# Nanobody mutations at a helical site on cyanate hydratase

A tryptophan at the start of a helix, its large ring and backbone both within reach of a binder, is the most distinctive residue of this site on cyanate hydratase from Tylenchina. The binder was a 118-residue nanobody, numbered here sequentially rather than by an antibody scheme. All structures and effects on binding came from computation, not measurement.

Target sequence: MTREEVTEKIRVGKVRNGLSWVSIAEKIGKSPEWTTAACLGQFPFSKEEAEKLGELFNLTNEDVAWLQVIPYRNVKHTVPEDPTLYRLHE

Starting nanobody: EVQLVESGGGLVQPGGSLRLSCAASGYSISDFDLGWYRQAPGKGREFVAAIFWDGATLYADSVKGRFTISRDNSKNTVYLQMNSLRAEDTAVYYCAAFDTYDVDYDYWGQGTQVTVSS

In silico complex, binder last:
């Protein structure tokens, strides 16, 4: 029912369907880095992006609506606060 | 370079058991969601089981209660214990590693054949 529940559906669905973040990003037309962060609950999706994710992960219309909601702050998952310190650019 | 190498496949009679291993090299699996998938001749790839970075497990309904996924991070290896094997379990089994938090690390093994026949 919440955005966190939809985030969990995407995380489980990614593994169930054997999808890479790159392939999901190609589906919605965004960078892999943005797509990963947004799918993990950091950014809202546009209507079009959310609908593509709904198709990809068999989400309900309610789930798709939650993907468009601006994320509520103060519910913490570890997010990159120093993104350059923990990444090797290939 | 990251590599995943499956082993443990073979020919087994119905009701038998096999244990598949998937050894990773070049990277630690502790940050990955890990899964087993299978592909029978003439069919698409089918999900079998996953173990997530936080230890949660997920099974396809067709294997639940018969297969157990586990991992040993000290050996950089994921396992699939397959019990009570049936003819419909015949397939090439693939392991895969998916990074939940970084875009660059989604890896697949070459596959190991499991054949269940009388």
């Amino acid at each position: 029912m919440t955005r966190e529940e939809v985030t969990e559906k995407i995380r489980v669905g990614k593994v169930r369907n054997g999808l890479s973040w790159v392939s999901i990003a190609e589906k919605i037309g965004k960078s892999p880095e943005w797509t990963t962060a947004a799918c993990l609950g950091q950014f809202p999706f546009s209507k079009e992006e959310a609908e593509k994710l709904g198709e990809l992960f068999n989400l309900t219309n309610e789930d798709v609506a939650w993907l468009q909601v601006i994320p509520y702050r103060n519910v913490k998952h570890t997010v990159p606060e120093d993104p350059t310190l923990y990444r090797l650019h290939e | 370079e990251v590599q995943l190498v499956e082993s443990g496949g073979g020919l087994v009679q119905p009701g038998g058991s096999l244990r598949l291993s998937c050894a990773a090299s070049g990277y630690s699996i502790s940050d990955f969601d890990l899964g087993w998938y299978r592909q029978a001749p003439g069919k698409g790839r089918e999900f079998v089981a996953a173990i997530f970075w936080d230890g949660a497990t997920l099974y396809a309904d067709s294997v639940k209660g018969r297969f157990t996924i586990s991992r040993d991070n000290s050996k950089n290896t994921v396992y699939l214990q397959m019990n009570s094997l049936r003819a419909e379990d015949t397939a090439v089994y693939y392991c895969a590693a998916f990074d939940t938090y970084d875009v660059d690390y989604d890896y697949w093994g070459q596959g190991t054949q499991v054949t269940v026949s009388s």

The target's Arg11, Val12, Lys14, Val15 and Arg16 formed a helical surface of hydrophobic and basic side chains, followed by a loop from Gly18 to Ser20 and then Trp21. The nanobody's CDR2 loop lay against this helix, while CDR3 ran past Trp21 to the target's Pro32 and Glu33. Each variant was made from, and compared with, the best design so far, called the reference.

## 1. Positions 32, 98 and 102

The first variant had tyrosine in place of Phe32, leucine in place of Phe98 and tyrosine in place of Asp102. In CDR1, Phe32 had no lasting target contact. In CDR3, Phe98 had rested on the target's Gly18 and Leu19, and Asp102 had grazed its Trp21.

Predicted affinity increased, and this variant became the reference. Leu98 sat against the target's Val15 and Gly18, while Tyr102 spread across its Trp21, Val22, Pro32, Glu33 and Thr36. Tyr32 remained uninvolved, and the backbone of the binder's Asp99 gained a hydrogen bond to the target's Lys14. Better nonpolar packing by CDR3 probably contributed, although the mutations were not separated.

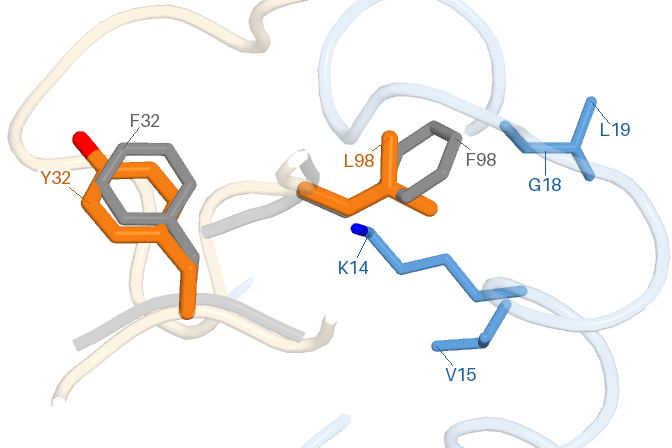
Leucine in place of Phe98 and tyrosine in place of Phe32, with target Lys14, Val15, Gly18 and Leu19; old side chains are gray, new ones orange and target residues blue. Dashes in these pictures mark polar contacts in a single prediction; a bond that most other predictions lack is treated as absent in the text.

## 2. Positions 98 and 104

Phenylalanine returned in place of Leu98, which touched the target's Val15 and Gly18. Glutamate went in place of Asp104, a CDR3 residue with no regular partner.

The predicted effect was negative. Phe98 kept only the Gly18 contact, and Glu104 found none. The binder's Asp99 lost its bond to the target's Lys14, though its Asp33 gained a salt bridge to the target's Arg11. Branched leucine seemed to fit beside Val15 better than a flat ring.

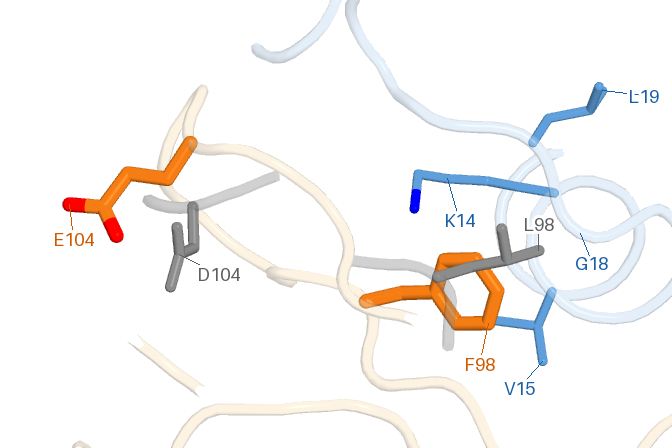
Phenylalanine in place of Leu98 and glutamate in place of Asp104, with target Lys14, Val15, Gly18 and Leu19.

## 3. Positions 33 and 52

This variant carried serine in place of Asp33 in CDR1 and tyrosine in place of Phe52 in CDR2. Both old residues lay against the target's Val15, and Phe52 also touched its Val12.

The calculation strongly disfavored the pair and gave no reliable binding geometry. A hydroxyl may be costly to bury against valines, and serine removed a negative charge near a basic helix, but neither explanation could be checked.

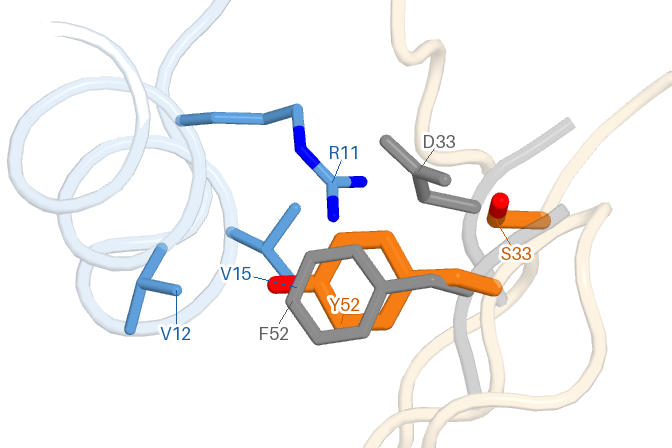
Tyrosine in place of Phe52 and serine in place of Asp33, laid onto the earlier design's pose, with target Arg11, Val12 and Val15.

## 4. Positions 58 and 98

Isoleucine was placed instead of Leu58, a CDR2 residue touching the target's Val12 and Arg16, and tyrosine in place of Leu98, beside its Val15 and Gly18.

Predicted affinity decreased, and the binder's placement was uncertain. As with phenylalanine, a ring may have fitted position 98 poorly, though isoleucine's different branching could also have mattered.

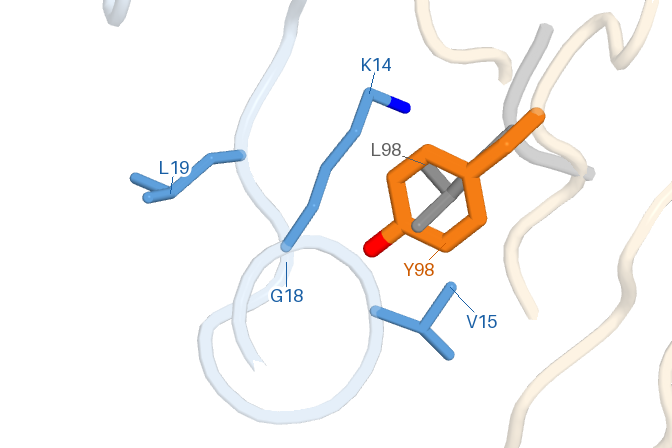
Tyrosine in place of Leu98, laid onto the earlier design's pose, with target Lys14, Val15, Gly18 and Leu19.

## 5. Positions 52, 101 and 102

The mutations were arginine in place of Phe52, glutamine in place of Tyr101 and leucine in place of Tyr102. On the target, Phe52 had covered Val12 and Val15, Tyr101 had touched Leu40, and Tyr102 had spanned Trp21, Val22, Pro32, Glu33 and Thr36.

Together they were expected to hurt binding. No dependable complex emerged, so the cause was unclear. The variant gave up three aromatic side chains and brought a positive charge toward an already basic helix.

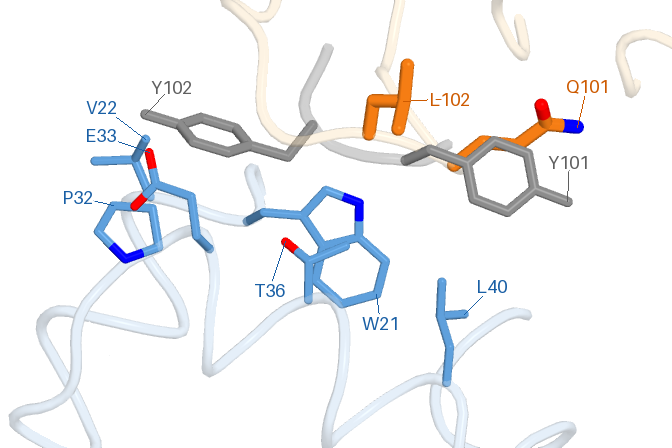
Glutamine in place of Tyr101 and leucine in place of Tyr102, with target Trp21, Val22, Pro32, Glu33, Thr36 and Leu40.

## 6. Positions 52 and 98

Tyrosine in place of Phe52 was paired with threonine in place of Leu98. Both old residues touched the target's Val15, with Phe52 also reaching its Val12 and Leu98 its Gly18.

The predicted effect was strongly negative, and the binding mode was unresolved. Each mutation added a hydroxyl beside Val15, which probably weakened its hydrophobic enclosure.

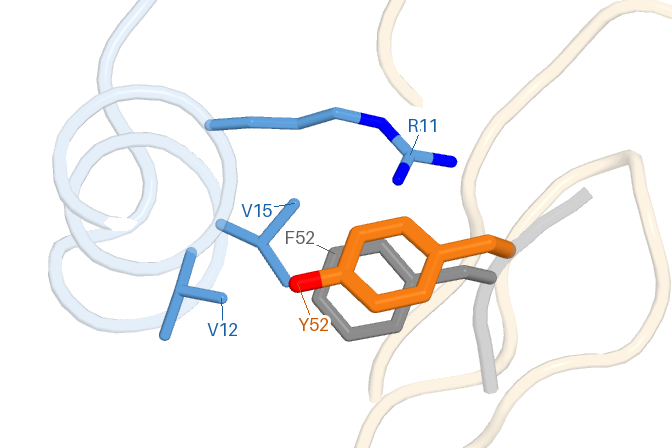
Tyrosine in place of Phe52, with target Arg11, Val12 and Val15.

## 7. Positions 50 and 52

In CDR2, leucine stood in place of Ala50, which skimmed the target's Val15, and threonine in place of Phe52, which covered its Val12 and Val15.

Predicted affinity decreased sharply, with no trustworthy model of the complex. Leucine may have crowded position 50, or threonine may have been too short and polar to cover the valines.

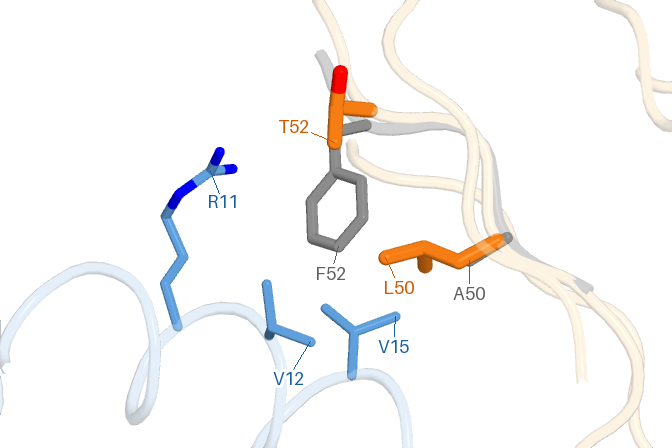
Threonine in place of Phe52 and leucine in place of Ala50, laid onto the earlier design's pose, with target Arg11, Val12 and Val15.

## 8. Positions 52 and 56

This CDR2 variant had leucine in place of Phe52, over the target's Val12 and Val15, and isoleucine in place of Ala56, which had no consistent contact.

The calculation favored it, and it became the reference. Leu52 retained the Val15 contact, and Ile56 brushed the target's Glu8 and Arg11. The binder's Leu58 shifted from the target's Arg16 to Val15, while the backbone of its Tyr59 gained a hydrogen bond to Arg16. A smaller but still hydrophobic residue at 52 may have let the loop settle more closely, though Ile56 could share the credit.

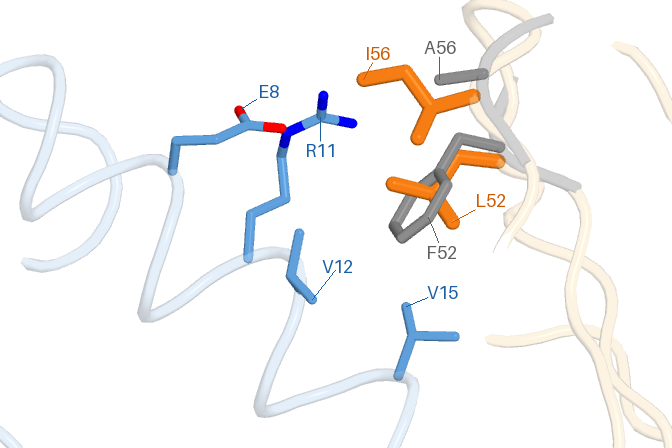
Leucine in place of Phe52 and isoleucine in place of Ala56, with target Glu8, Arg11, Val12 and Val15.

## 9. Positions 53 and 106

Aspartate was introduced in place of Trp53, a CDR2 residue in marginal contact with the target's Arg11. Asparagine went in place of Asp106, a CDR3 residue resting on the target's Ser20.

Predicted affinity increased greatly, making this the new reference. Asp53 formed a salt bridge with Arg11, and Asn106 stayed on Ser20. The binder's Asp99 gained a salt bridge to the target's Lys14 and traded its own backbone bond to the target's Trp21 for a bond to that residue's backbone. The binder's Val103 settled on the target's Pro32 as Tyr102 drew back from Pro32 and Trp21. Charge pairing with the basic helix was a likely cause, but the share of Asn106 was unknown.

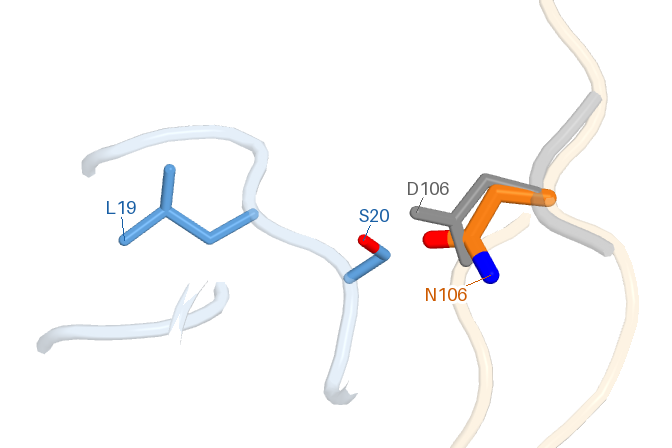
Asparagine in place of Asp106, with the old binder laid onto the new pose and target Leu19 and Ser20 drawn.

## 10. Positions 52 and 56

Lysine was tested in place of Leu52, which lay on the target's Val15, together with tryptophan in place of Ile56, at the edge of its Glu8 and Arg11.

The pair was expected to hurt considerably. Lys52 brought a positive charge close to Arg11, and the binder's Asp54 lost its salt bridge to that arginine. Trp56 found no stable partner, although the binder's Tyr101 gained contact with the target's Thr84. Repulsion and lost hydrophobic cover were plausible causes.

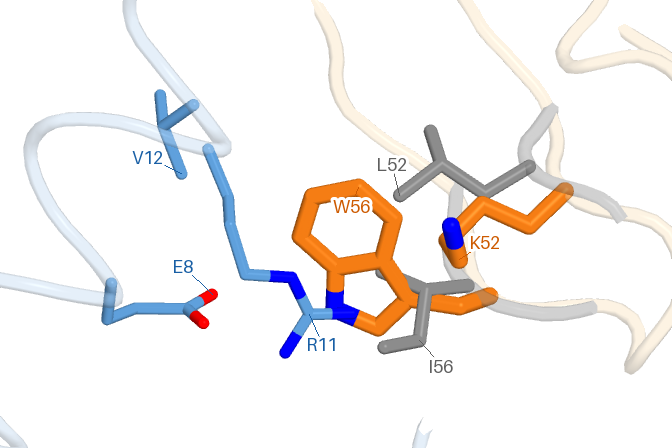
Lysine in place of Leu52 and tryptophan in place of Ile56, with the old binder laid onto the new pose and target Glu8, Arg11 and Val12 drawn.

## 11. Positions 100 and 101

In CDR3, tyrosine went in place of Thr100, whose backbone bonded to the target's Trp21. Glutamine went in place of Tyr101, which by now leaned on the target's His77.

A large decrease in affinity was predicted. Tyr100 kept the backbone bond and both touched and hydrogen-bonded to the target's Arg11, but Gln101 only grazed its Trp21, Thr36 and Leu40. The binder's Asp33 gained a salt bridge to Arg11, and Asp99 a backbone bond to Trp21. However, the binder's Leu58, Tyr59 and Asp99 lost their respective links to the target's Val15, Arg16 and Lys14. These losses apparently outweighed the additions.

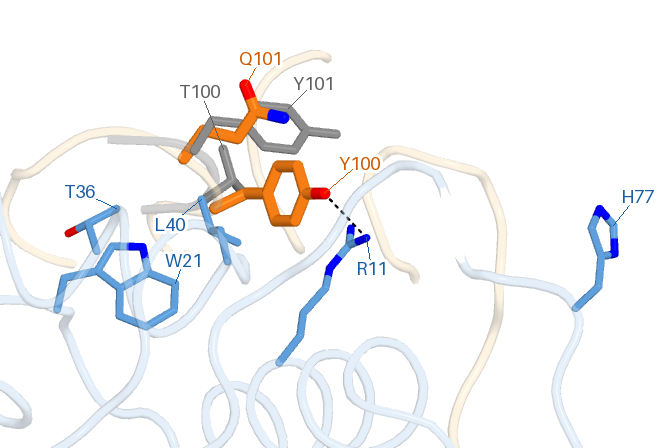
Tyrosine in place of Thr100 and glutamine in place of Tyr101, with target Arg11, Trp21, Thr36, Leu40 and His77.

## 12. Positions 31, 102 and 106

This variant combined asparagine in place of Asp31, glycine in place of Tyr102 and serine in place of Asn106. Asp31 in CDR1 had no persistent contact, Tyr102 lightly touched the target's Trp21 and Thr36, and Asn106 rested on its Ser20.

The calculation disfavored it by a wide margin. Ser106 held Ser20 only loosely, while contacts at the other two positions were essentially unchanged. So small a difference did not explain the result well; glycine may have made CDR3 too flexible.

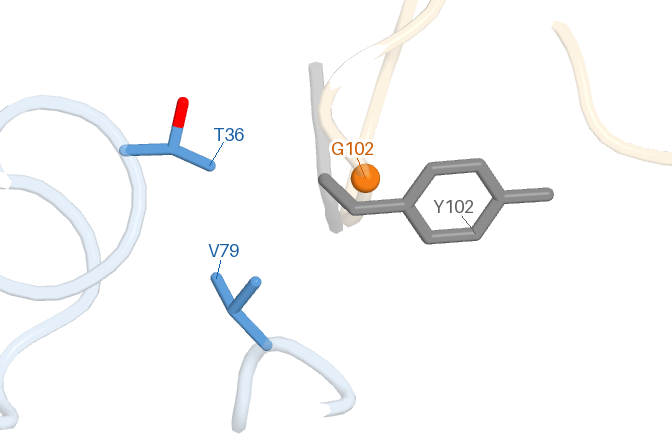
Glycine in place of Tyr102, with target Thr36 and Val79.

## 13. Positions 58 and 98

Glutamate in place of Leu58 accompanied histidine in place of Leu98. Both leucines touched the target's Val15, with Leu58 also on its Val12 and Leu98 on its Gly18.

The predicted effect was large and negative. Glu58 kept Val12 and formed a salt bridge with the target's Arg16, and His98 kept Gly18, but both left Val15. The binder's Asp99 and Trp108 lost contact with the target's Trp21 and Gly18, respectively. New contacts from the binder's Ala50 to Val15 and Asp33 to the target's Arg11 did not compensate, suggesting that hydrophobic cover was worth more than extra charge pairs.

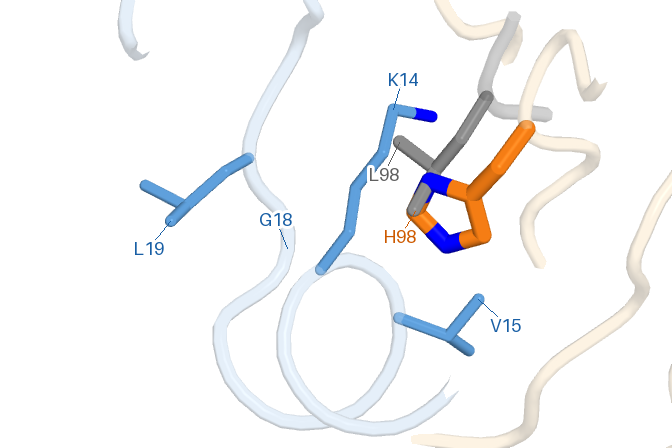
Histidine in place of Leu98, with target Lys14, Val15, Gly18 and Leu19.

## 14. Positions 53 and 106

Glutamine was put in place of Asp53, a salt-bridge partner of the target's Arg11, and leucine in place of Asn106, beside its Ser20.

Predicted affinity decreased steeply. Neutral Gln53 only brushed Arg11, Leu106 made slight contact with the target's Gly18 and Ser20, and the framework's Trp108 left Gly18. The lost salt bridge probably mattered, though leucine may also have disturbed the fit along the target's loop.

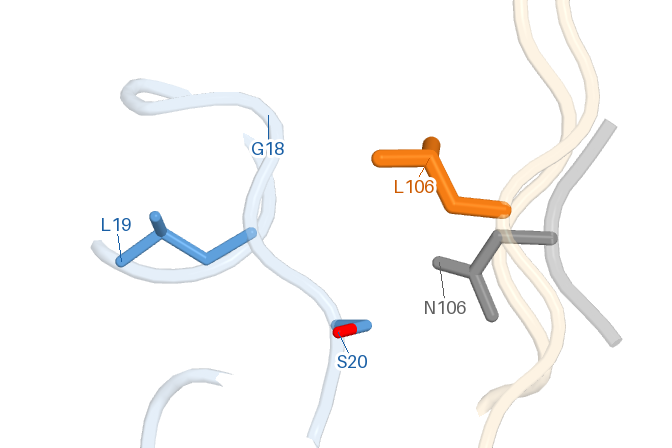
Leucine in place of Asn106, with target Gly18, Leu19 and Ser20.

## 15. Positions 56, 102 and 106

Here serine stood in place of Ile56, glycine in place of Tyr102 and serine in place of Asn106. On the target, Ile56 had skimmed Glu8 and Arg11, Tyr102 had skimmed Trp21 and Thr36, and Asn106 had lain on Ser20.

These mutations were expected to hurt substantially. The new residues made only faint contacts, and the binder's Val103 came away from the target's Pro32 and Glu33. Gly102 and Ser106 were shared with variant 12, hinting that one or both loosened CDR3.

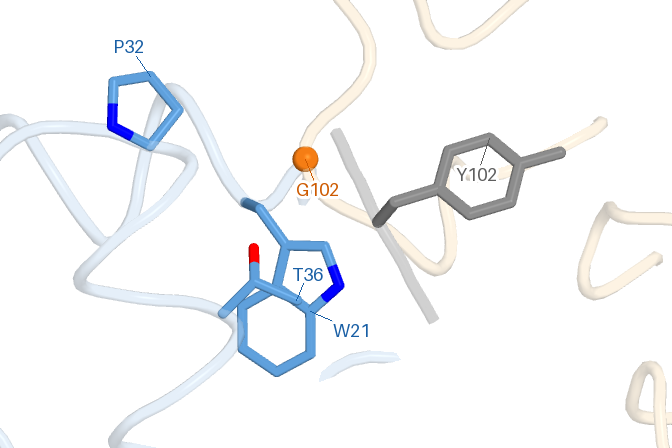
Glycine in place of Tyr102, with target Trp21, Pro32 and Thr36.

## 16. Positions 103 and 106

Asparagine was used in place of Val103, which sat on the target's Pro32 and Glu33, and leucine in place of Asn106, next to its Ser20.

The variant was strongly disfavored by the calculation. Asn103 had no sustained contact, and the binder's Tyr102 took over Pro32 and Glu33. Leu106 lay against the target's Leu19 and Ser20, and the binder's Asp99 also reached Ser20, but its Trp108 again left the target's Gly18. That loss occurred with both Leu106 variants, so leucine may have displaced Trp108; losing the nonpolar valine could have added to the cost.

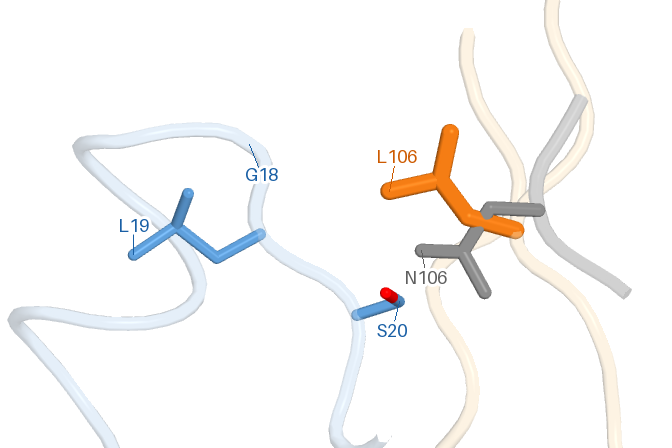
Leucine in place of Asn106, with target Gly18, Leu19 and Ser20.

## The best design and what the target wants

Variant 9 was the best overall, carrying Tyr32, Leu52, Asp53, Ile56, Leu98, Tyr102 and Asn106. Its predicted affinity was far above that of the starting nanobody, and its interface was modelled with confidence.

Final nanobody: EVQLVESGGGLVQPGGSLRLSCAASGYSISDYDLGWYRQAPGKGREFVAAILDDGITLYADSVKGRFTISRDNSKNTVYLQMNSLRAEDTAVYYCAALDTYYVDYNYWGQGTQVTVSS

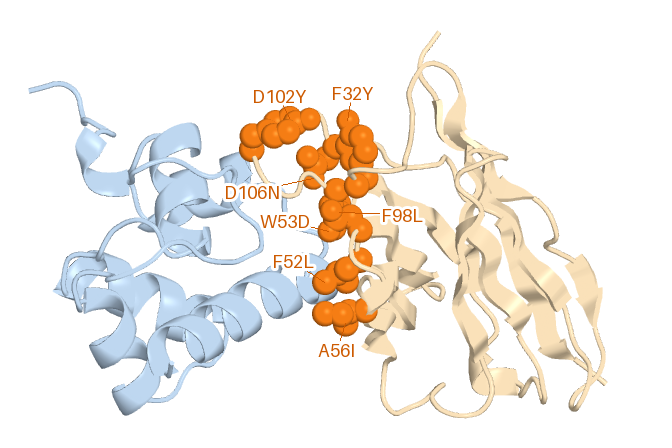
The final complex, with the target pale blue, the binder pale orange and the side chains that differ from the start as orange spheres.

The predictions favored a hydrophobic enclosure for the target's Val15, built from leucines at binder positions 52, 58 and 98. Beside it they favored acidic partners for the basic helix, with the binder's Asp53 and Asp54 on the target's Arg11 and its Asp99 on Lys14.

In CDR3, the preferred design held the target's Trp21 through Asp99 and the backbone of Thr100. It kept tyrosines at 101 and 102, nonpolar Val103 on the target's Pro32 and Glu33, and polar Asn106 on its Ser20. The framework's Tyr37, Arg45, Phe47 and Trp108, never mutated, gripped the target from Val15 to Gly18.

Because mutations always came in groups, the lessons for single positions remain inferences. With that limit, the predictions favored avoiding positive charge at 52, polar replacements for the three leucines, rings at 98, glycine at 102, and serine or leucine at 106. They also disfavored new salt bridges or hydrogen bonds that came at the cost of covering the target's Val15.